Designing a minibinder against a Sneathiella thioesterase

A proline, set in a loop near the amino terminus and followed by a pair of arginines, marked one side of the binding site on a thioesterase from Sneathiella. Beside it lay hydrophobic side chains from a strand and a helix, bordered by charged residues. The starting binder had 63 residues arranged in three helices. All structures and binding outcomes described here were predictions, with no experimental measurements behind them.

Target sequence: MNNIPDGFTKSPRRSPLTDPWEPIYVKMAEAGGILAIEVREAHCNGRGFAHGGMIAALSDNTMGMSLVLKARKKFENDKLSAVTLSMTTDYVDSAQICDWLEFRANVLKVGRSIGFTEMKVVAIRDGEERLIARANASFKLV

Starting binder sequence: SKEEEEEAIADQLRLFIALMSDSPDGGEQAEMLRKMLKSVKKNKDIYDKAKALLERIKEEANQ

The two are predicted to dock like this:
């Protein structure tokens, strides 16, 4: 993919875990933030498919980011952060090099101390969406 | 509407604040954006600066 889809920017977040996976893109959506990558070899297992652990890590990031956004706005506290308590990921299909992967989170509930999220990972190729994974998680707000 | 545009800009600021806060070198930039967020709905100059900043970030992603 030579151009990124409309609305995405490079994510300014850096971390030791995800730096090898750059560039990582982000877009604001109504349900929360969307992270995205174009699948490259650095994202893949030894068989050339997007690695389940990489998918889980970016799913955790997307759900946590989306929860923090809603919690900070709800409680008017720009310092809130989230620590993952539990996460379940179900892998439905595989993604491969050159797929555009979008990690799309939905915040289910923002409690005082615990938030709940769900999400799906979709691959986009030739304008068609294919479901790759789905996840749900709970987080402690700190 | 004007309120919808202001809220959209505020939401984009919130997104970047969250992303920069988690980055090792992002704390100073996040604090600058927090100050901008506090005034974006009530100060036109800050609103215009926030829009310009977000537009620049979008343009850089396409380079």
């Amino acid at each position: 993919m030579n151009n990124i889809p409309d609305g995405f920017t490079k994510s300014p977040r850096r971390s030791p875990l995800t730096d090898p996976w750059e560039p990582i893109y982000v877009k604001m959506a109504e349900a929360g933030g969307i992270l995205a990558i174009e699948v490259r070899e650095a994202h893949c297992n030894g068989r050339g498919f997007a690695h389940g652990g990489m998918i889980a890590a970016l799913s955790d990031n997307t759900m946590g980011m989306s929860l923090v956004l809603k919690a900070r706005k709800k409680f008017e506290n720009d310092k809130l952060s989230a620590v993952t308590l539990s996460m379940t990921t179900d892998y439905v299909d595989s993604a491969q090099i050159c797929d555009w992967l979008e990690f799309r989170a939905n915040v289910l509930k923002v409690g005082r101390s615990i938030g709940f999220t769900e999400m799906k990972v979709v691959a986009i190729r030739d304008g068609e969406e294919r479901l790759i994974a789905r996840a749900n998680a709970s987080f402690k707000l700190v | 509407s004007k309120e919808e545009e202001e809220e959209a800009i505020a939401d984009q600021l919130r997104l970047f604040i969250a992303l920069m806060s988690d980055s090792p070198d992002g704390g100073e930039q996040a604090e600058m954006l927090r100050k901008m967020l506090k005034s974006v709905k009530k100060n036109k100059d800050i609103y215009d600066k926030a829009k310009a900043l977000l537009e620049r970030i979008k343009e850089e992603a396409n380079q």

The binder's first helix made most of the contacts. Its Leu15 and Leu19 lay against the hydrophobic surface, while its Glu7 and Asp11 formed salt bridges with target Lys73 and its Asp22 with target Arg13. The third helix rested on target Thr9. Each mutant was made from the best binder so far, called the template, and compared with it.

The first mutant, Leu19Glu with Lys58Gly, left the binder with weaker predicted binding. In the template, Leu19 had nestled among target Pro12, Arg13, Val26 and Met65, and Lys58 in the third helix had touched target Thr9. The mutant could not be placed reliably, so its contacts were unknown. A carboxylate is costly to bury and glycine tends to loosen a helix, so either edit could have been responsible.

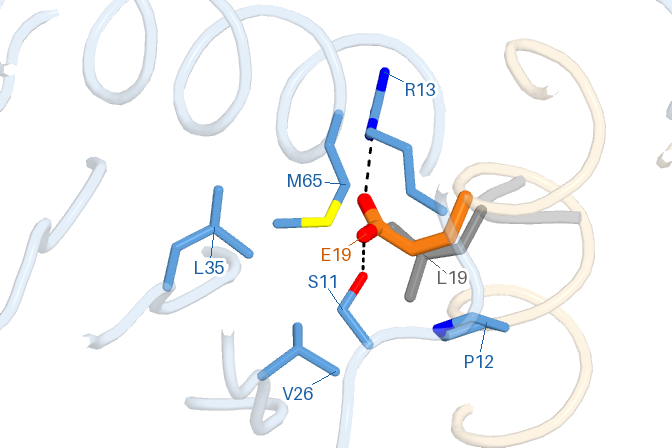
Leu19Glu near target Pro12, Arg13, Val26 and Met65, with the old side chain gray, the new one orange and the target's residues blue. Only one of the repeated predictions is pictured each time, with dashes for its possible hydrogen bonds; only those that persist from model to model count as bonds in the text.

According to the structural model, Arg14Tyr with Ile57His decreased binding. The tyrosine kept the first helix in contact with target Lys73 while removing the arginine's nearby positive charge. The histidine touched target Thr9 as the isoleucine had, and binder Ala61 gained a contact with target Tyr25. These contacts did not explain the decline.

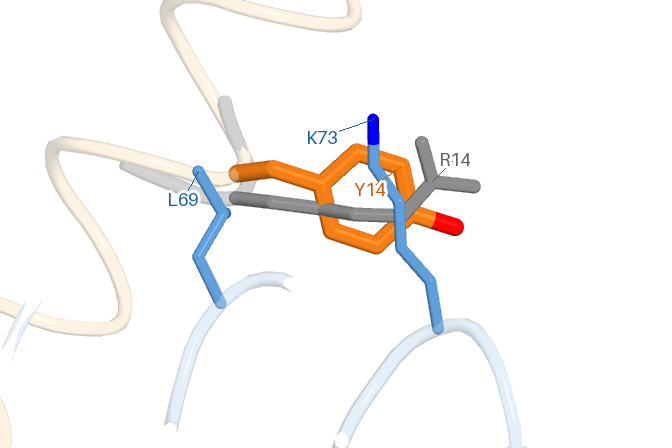
Arg14Tyr beside target Leu69 and Lys73.

With Leu19Glu and Asp22Pro, predicted binding went down sharply, and no dependable complex emerged. The edits removed both the leucine's hydrophobic side chain and the aspartate that had paired with target Arg13. Proline, which lacks an amide hydrogen, may also have distorted the end of the first helix. The starting design remained the template.

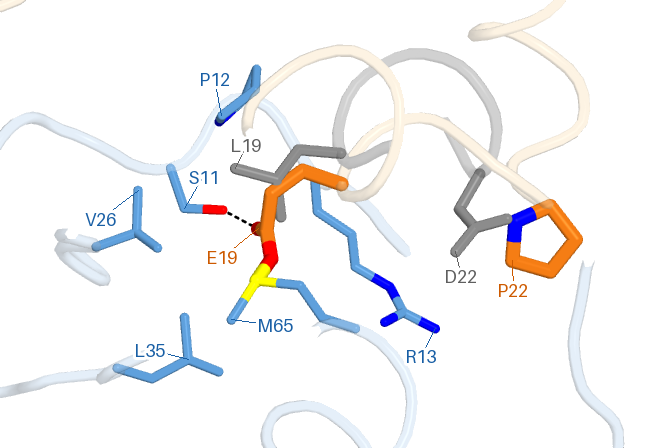
Leu19Glu and Asp22Pro, with target Pro12, Arg13, Val26 and Met65.

Ile17Gln with Ala61Leu made for a stronger binder in the prediction. In the first helix, Ile17 had only grazed target Arg72, whereas the glutamine accepted a hydrogen bond from it. In the third, Ala61 had touched target Thr9, and the longer leucine reached target Lys10 and Pro12. Binder Phe16 and Asn62 also engaged target Thr9, with Asn62 hydrogen bonding to it and to the backbone of target Lys10. These gains apparently outweighed the second helix's loss of a salt bridge to target Lys79 and a hydrogen bond to the backbone of target Asp78. Both edits entered the template.

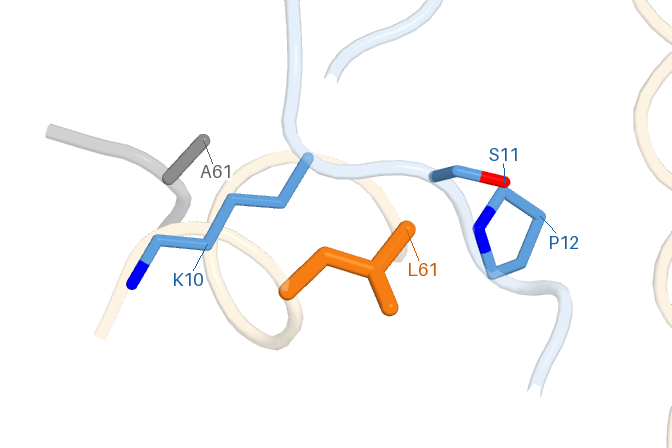
Ala61Leu near target Lys10, Ser11 and Pro12, with the old binder laid onto the new pose.

In the model, Leu61Tyr with Asn62Glu reduced binding. The tyrosine met target Lys10 and Pro12 just as the leucine had, but the glutamate lost the asparagine's hydrogen bonds to target Thr9 and Lys10. Binder Ser23 also lost a hydrogen bond to the backbone of target Pro12. Glutamate is longer than asparagine and its side chain cannot donate a hydrogen bond, which offered one explanation, although the tyrosine's bulk could have contributed.

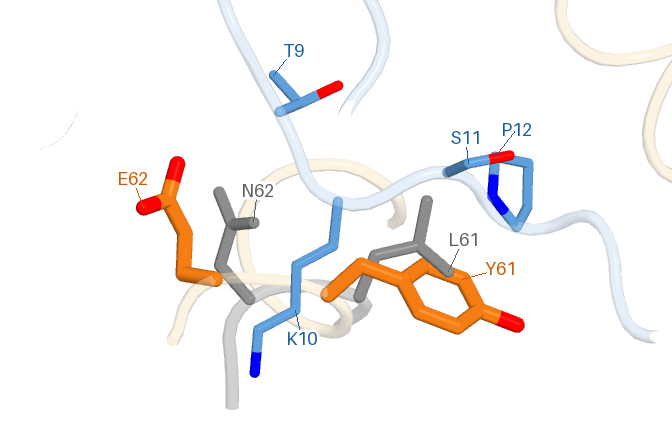
Leu61Tyr and Asn62Glu along target Thr9, Lys10, Ser11 and Pro12.

What happened with Gln17Pro and Asn62Ala was that computed binding fell steeply. The template's Gln17 had hydrogen bonded to target Arg72, and its Asn62 to target Thr9 and Lys10. Neither replacement side chain could do so, and the mutant had no trustworthy placement. A proline within the main binding helix probably added to the damage.

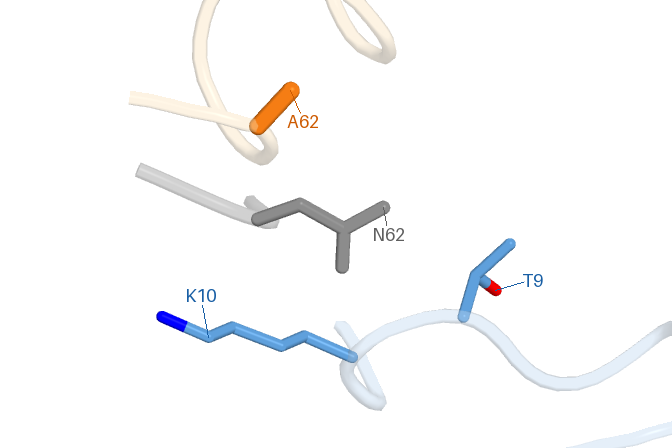
Asn62Ala next to target Thr9 and Lys10.

Leu15Glu alone left a far weaker binder, as predicted from the structure. The leucine had sat among target Val26, Met28, Met65 and Leu69, and the glutamate retained only Met28. Binder Ala18 came against target Leu69, but binder Asp11 withdrew from target Met28, and binder Phe16 and Lys58 from target Thr9. The likely cause was the charge, since this hydrophobic patch offered nothing to replace the water around a carboxylate.

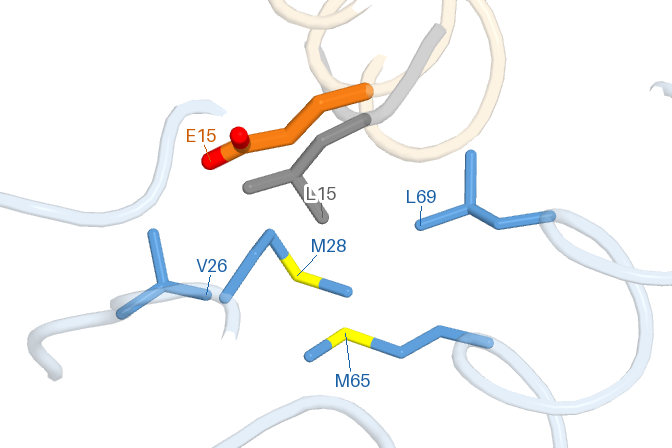
Leu15Glu facing target Val26, Met28, Met65 and Leu69.

According to the model, Leu15Met with Gln17Ile left binding about the same. The methionine kept target Val26, Met28 and Leu69, and exchanged target Met65 for Lys27. The isoleucine gave up the hydrogen bond to target Arg72, and binder Arg34 came close to that same positive charge. The template was retained.

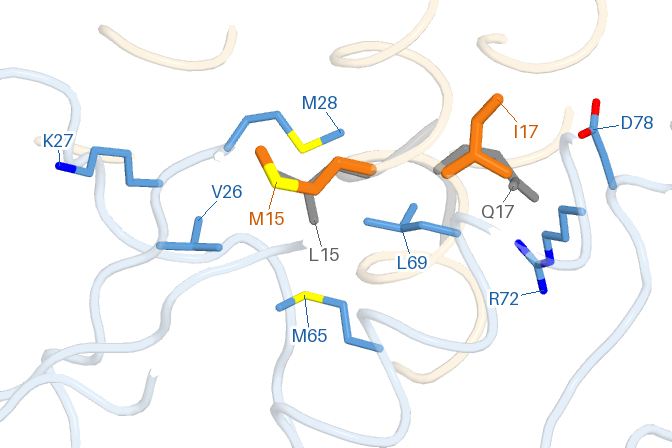
Leu15Met and Gln17Ile, with target Val26, Lys27, Met28, Leu69 and Arg72.

With Leu15Met on its own, predicted binding went up. The methionine lay against target Val26, Met28 and Leu69 but lacked the leucine's contact with target Met65, so the gain did not come from reaching more residues. Its flexible, unbranched chain may simply have fitted better. This mutant differed from the preceding one only at position 17, which showed that glutamine was favored there over isoleucine, plausibly for its bond to target Arg72. Met15 was carried forward.

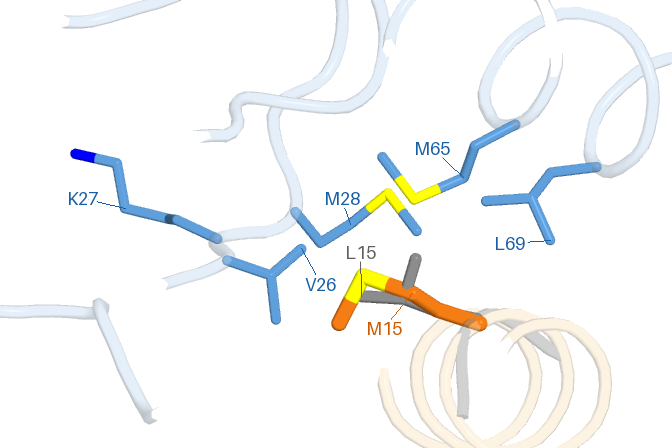
Leu15Met among target Val26, Lys27, Met28, Met65 and Leu69.

Ile57Val with Lys58Arg produced a binder expected to be weaker. Neither isoleucine nor valine at position 57 made a lasting contact with the target. The arginine only brushed target Thr9, where the lysine had rested, and binder Leu61 lost target Lys10. The third helix may have seated less well, but the two edits could not be separated.

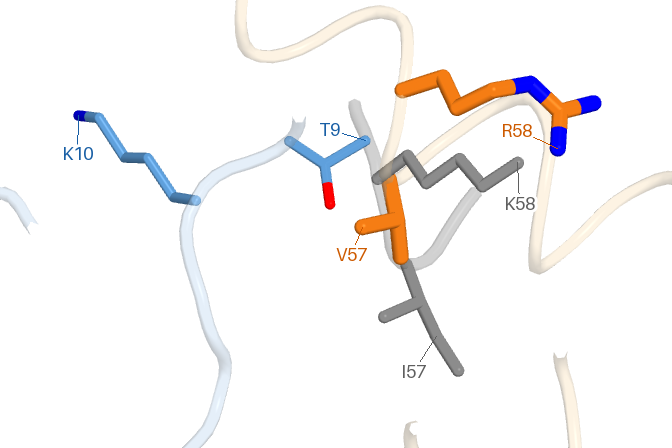
Lys58Arg and Ile57Val near target Thr9 and Lys10.

The structural model indicated that Ala18Leu with Lys58Arg increased binding. Ala18, in the first helix, had scarcely reached target Leu69 and Arg72. The leucine extended onto target Met65, Val68 and Leu69, and this time Arg58 kept the lysine's contact with target Thr9. Covering more hydrophobic surface was the plausible source of the gain, although Ala18Leu was never tested alone. Both edits joined the template.

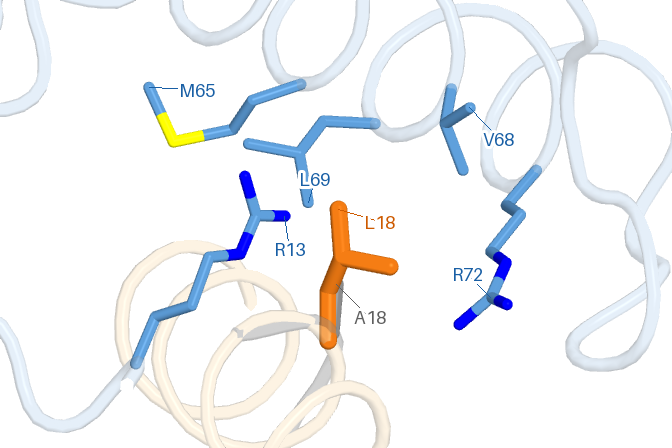
Ala18Leu by target Met65, Val68, Leu69 and Arg72.

When Asp11Pro was combined with Pro24His, modelled binding dropped greatly, and the binder's position became uncertain. Asp11 had formed a salt bridge with target Lys73, whereas Pro24, in the loop after the first helix, had only skimmed target Arg14. Losing the salt bridge while putting proline into a helix seemed the likelier cause, though the loop may also have missed its rigid residue.

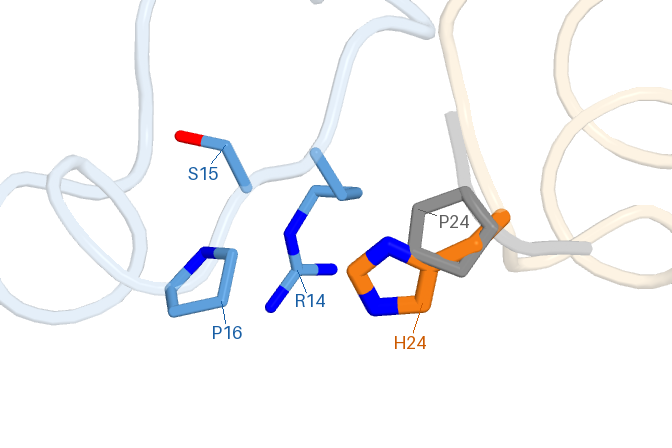
Pro24His beside target Arg14, Ser15 and Pro16.

Leu18Trp with Ser23Trp left the binder weaker by prediction. Trp18 kept target Met65 and Leu69 and gained contact with target Arg13, including a backbone hydrogen bond, but lost target Val68. In the loop, Ser23 had hydrogen bonded to the backbone of target Pro12 and Arg14, while Trp23 made only glancing contact with the latter. Binder Leu19 lost target Met65, and binder Asp22 no longer lay against target Arg13. One or both large rings probably crowded their neighbors.

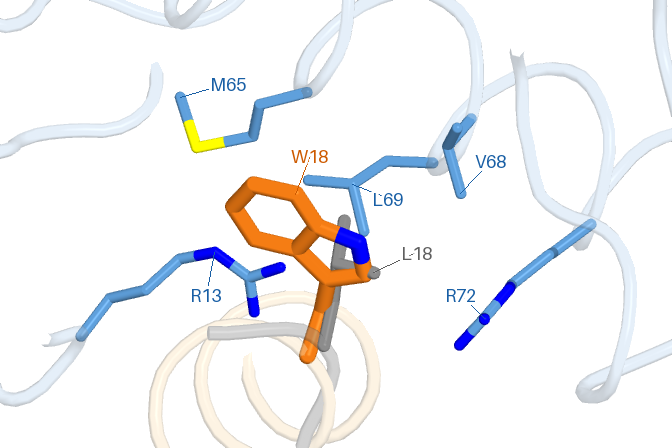
Leu18Trp near target Arg13, Met65, Val68 and Leu69.

According to the model, Ser23Pro decreased binding severely. The serine's hydrogen bonds to the backbone of target Pro12 and Arg14 disappeared, and the proline found no stable contact in their place. Directly before binder Pro24, a second proline may have forced the loop into a shape that no longer suited the target.

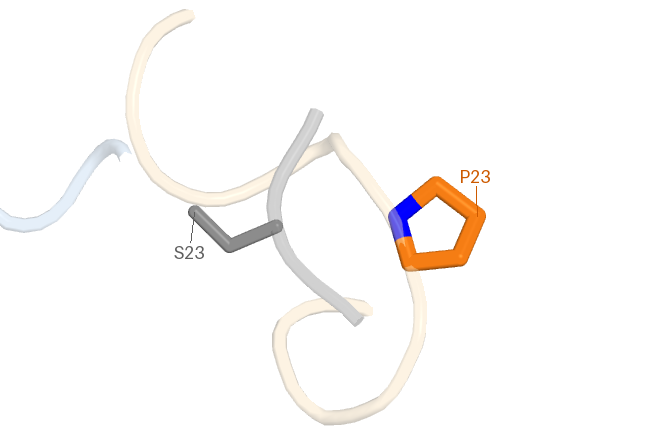
Ser23Pro, with the old binder laid onto the new pose and no target residue close enough to be drawn.

With Ser23Ala and Arg58Gln, predicted binding rose. The alanine also gave up the serine's hydrogen bonds, but it settled against target Pro12, and binder Asp22 gained a backbone-to-backbone hydrogen bond with target Arg14. Gln58 touched target Thr9 as the arginine had, joined now by binder Leu61. In exchange, binder Phe16 lost target Pro12, binder Leu19 lost target Met65, and binder Asn62 lost its hydrogen bond to target Thr9. Neither edit could claim the gain alone, but the hydroxyl at position 23 was evidently dispensable, suggesting that size and backbone shape mattered more. Both edits were kept.

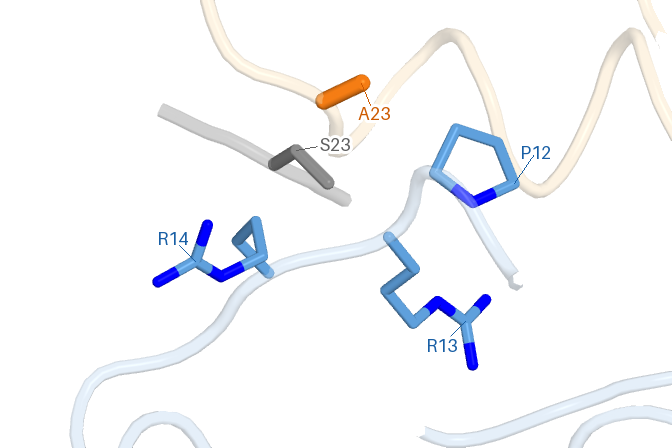
Ser23Ala alongside target Pro12, Arg13 and Arg14.

Met15Phe gave a binder predicted to be much weaker. The phenylalanine kept the methionine's contacts with target Val26, Met28 and Leu69 and added target Lys27, while binder Leu61 lost target Thr9. So small a change in contacts hardly explained so large a drop. The rigid ring may have been too bulky for a space that accepted leucine and methionine.

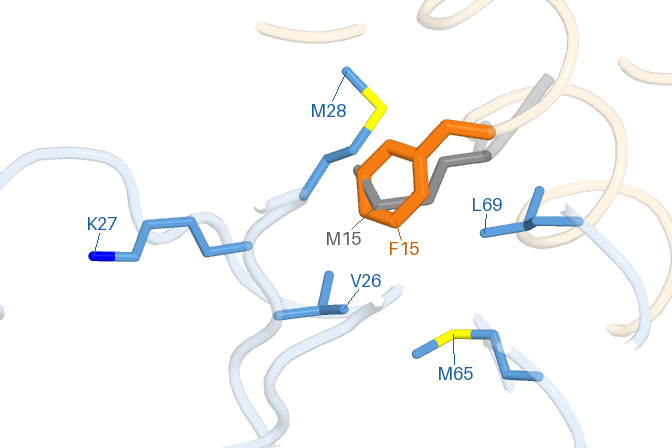
Met15Phe against target Val26, Lys27, Met28 and Leu69.

The best design overall was therefore the template carrying Leu15Met, Ile17Gln, Ala18Leu, Ser23Ala, Lys58Gln and Ala61Leu. Its interface was modelled with confidence, and its predicted binding was far better than that of the starting design.

Final binder sequence: SKEEEEEAIADQLRMFQLLMSDAPDGGEQAEMLRKMLKSVKKNKDIYDKAKALLERIQEELNQ

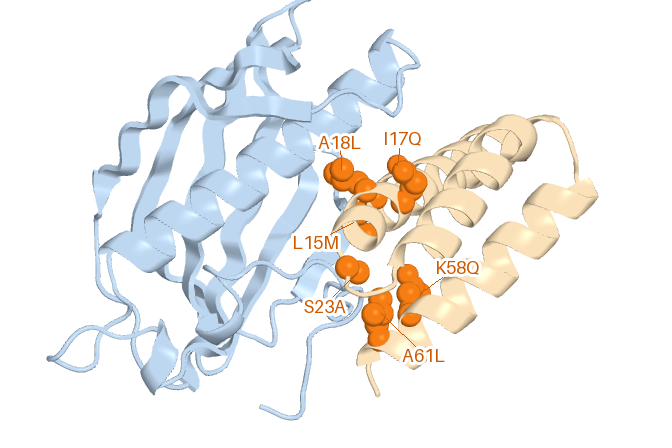
The final complex, with the target pale blue, the binder pale orange and the side chains that differ from the start as orange spheres.

The predictions favored a helix presenting medium-sized hydrophobic side chains: methionine at binder position 15 for target Val26, Met28 and Leu69, leucine at 18 for target Met65, Val68 and Leu69, and leucine at 19 for target Pro12, Arg13 and Val26. Around these, the best design supplied polar partners, with Glu7 and Asp11 for target Lys73, Gln17 for target Arg72, Asp22 for target Arg13 and Arg34 for target Asp78. Along the target's loop from Thr9 to Pro12, it used a small residue at binder position 23, together with Gln58, Leu61 and the hydrogen-bonding amide of Asn62.

The clearest things to avoid, according to the predictions, were glutamate or phenylalanine at binder position 15 and proline at 23. Glutamate at 19 or 62, tryptophan at 18 or 23, and proline in the first helix also fared poorly, though each appeared only alongside another edit.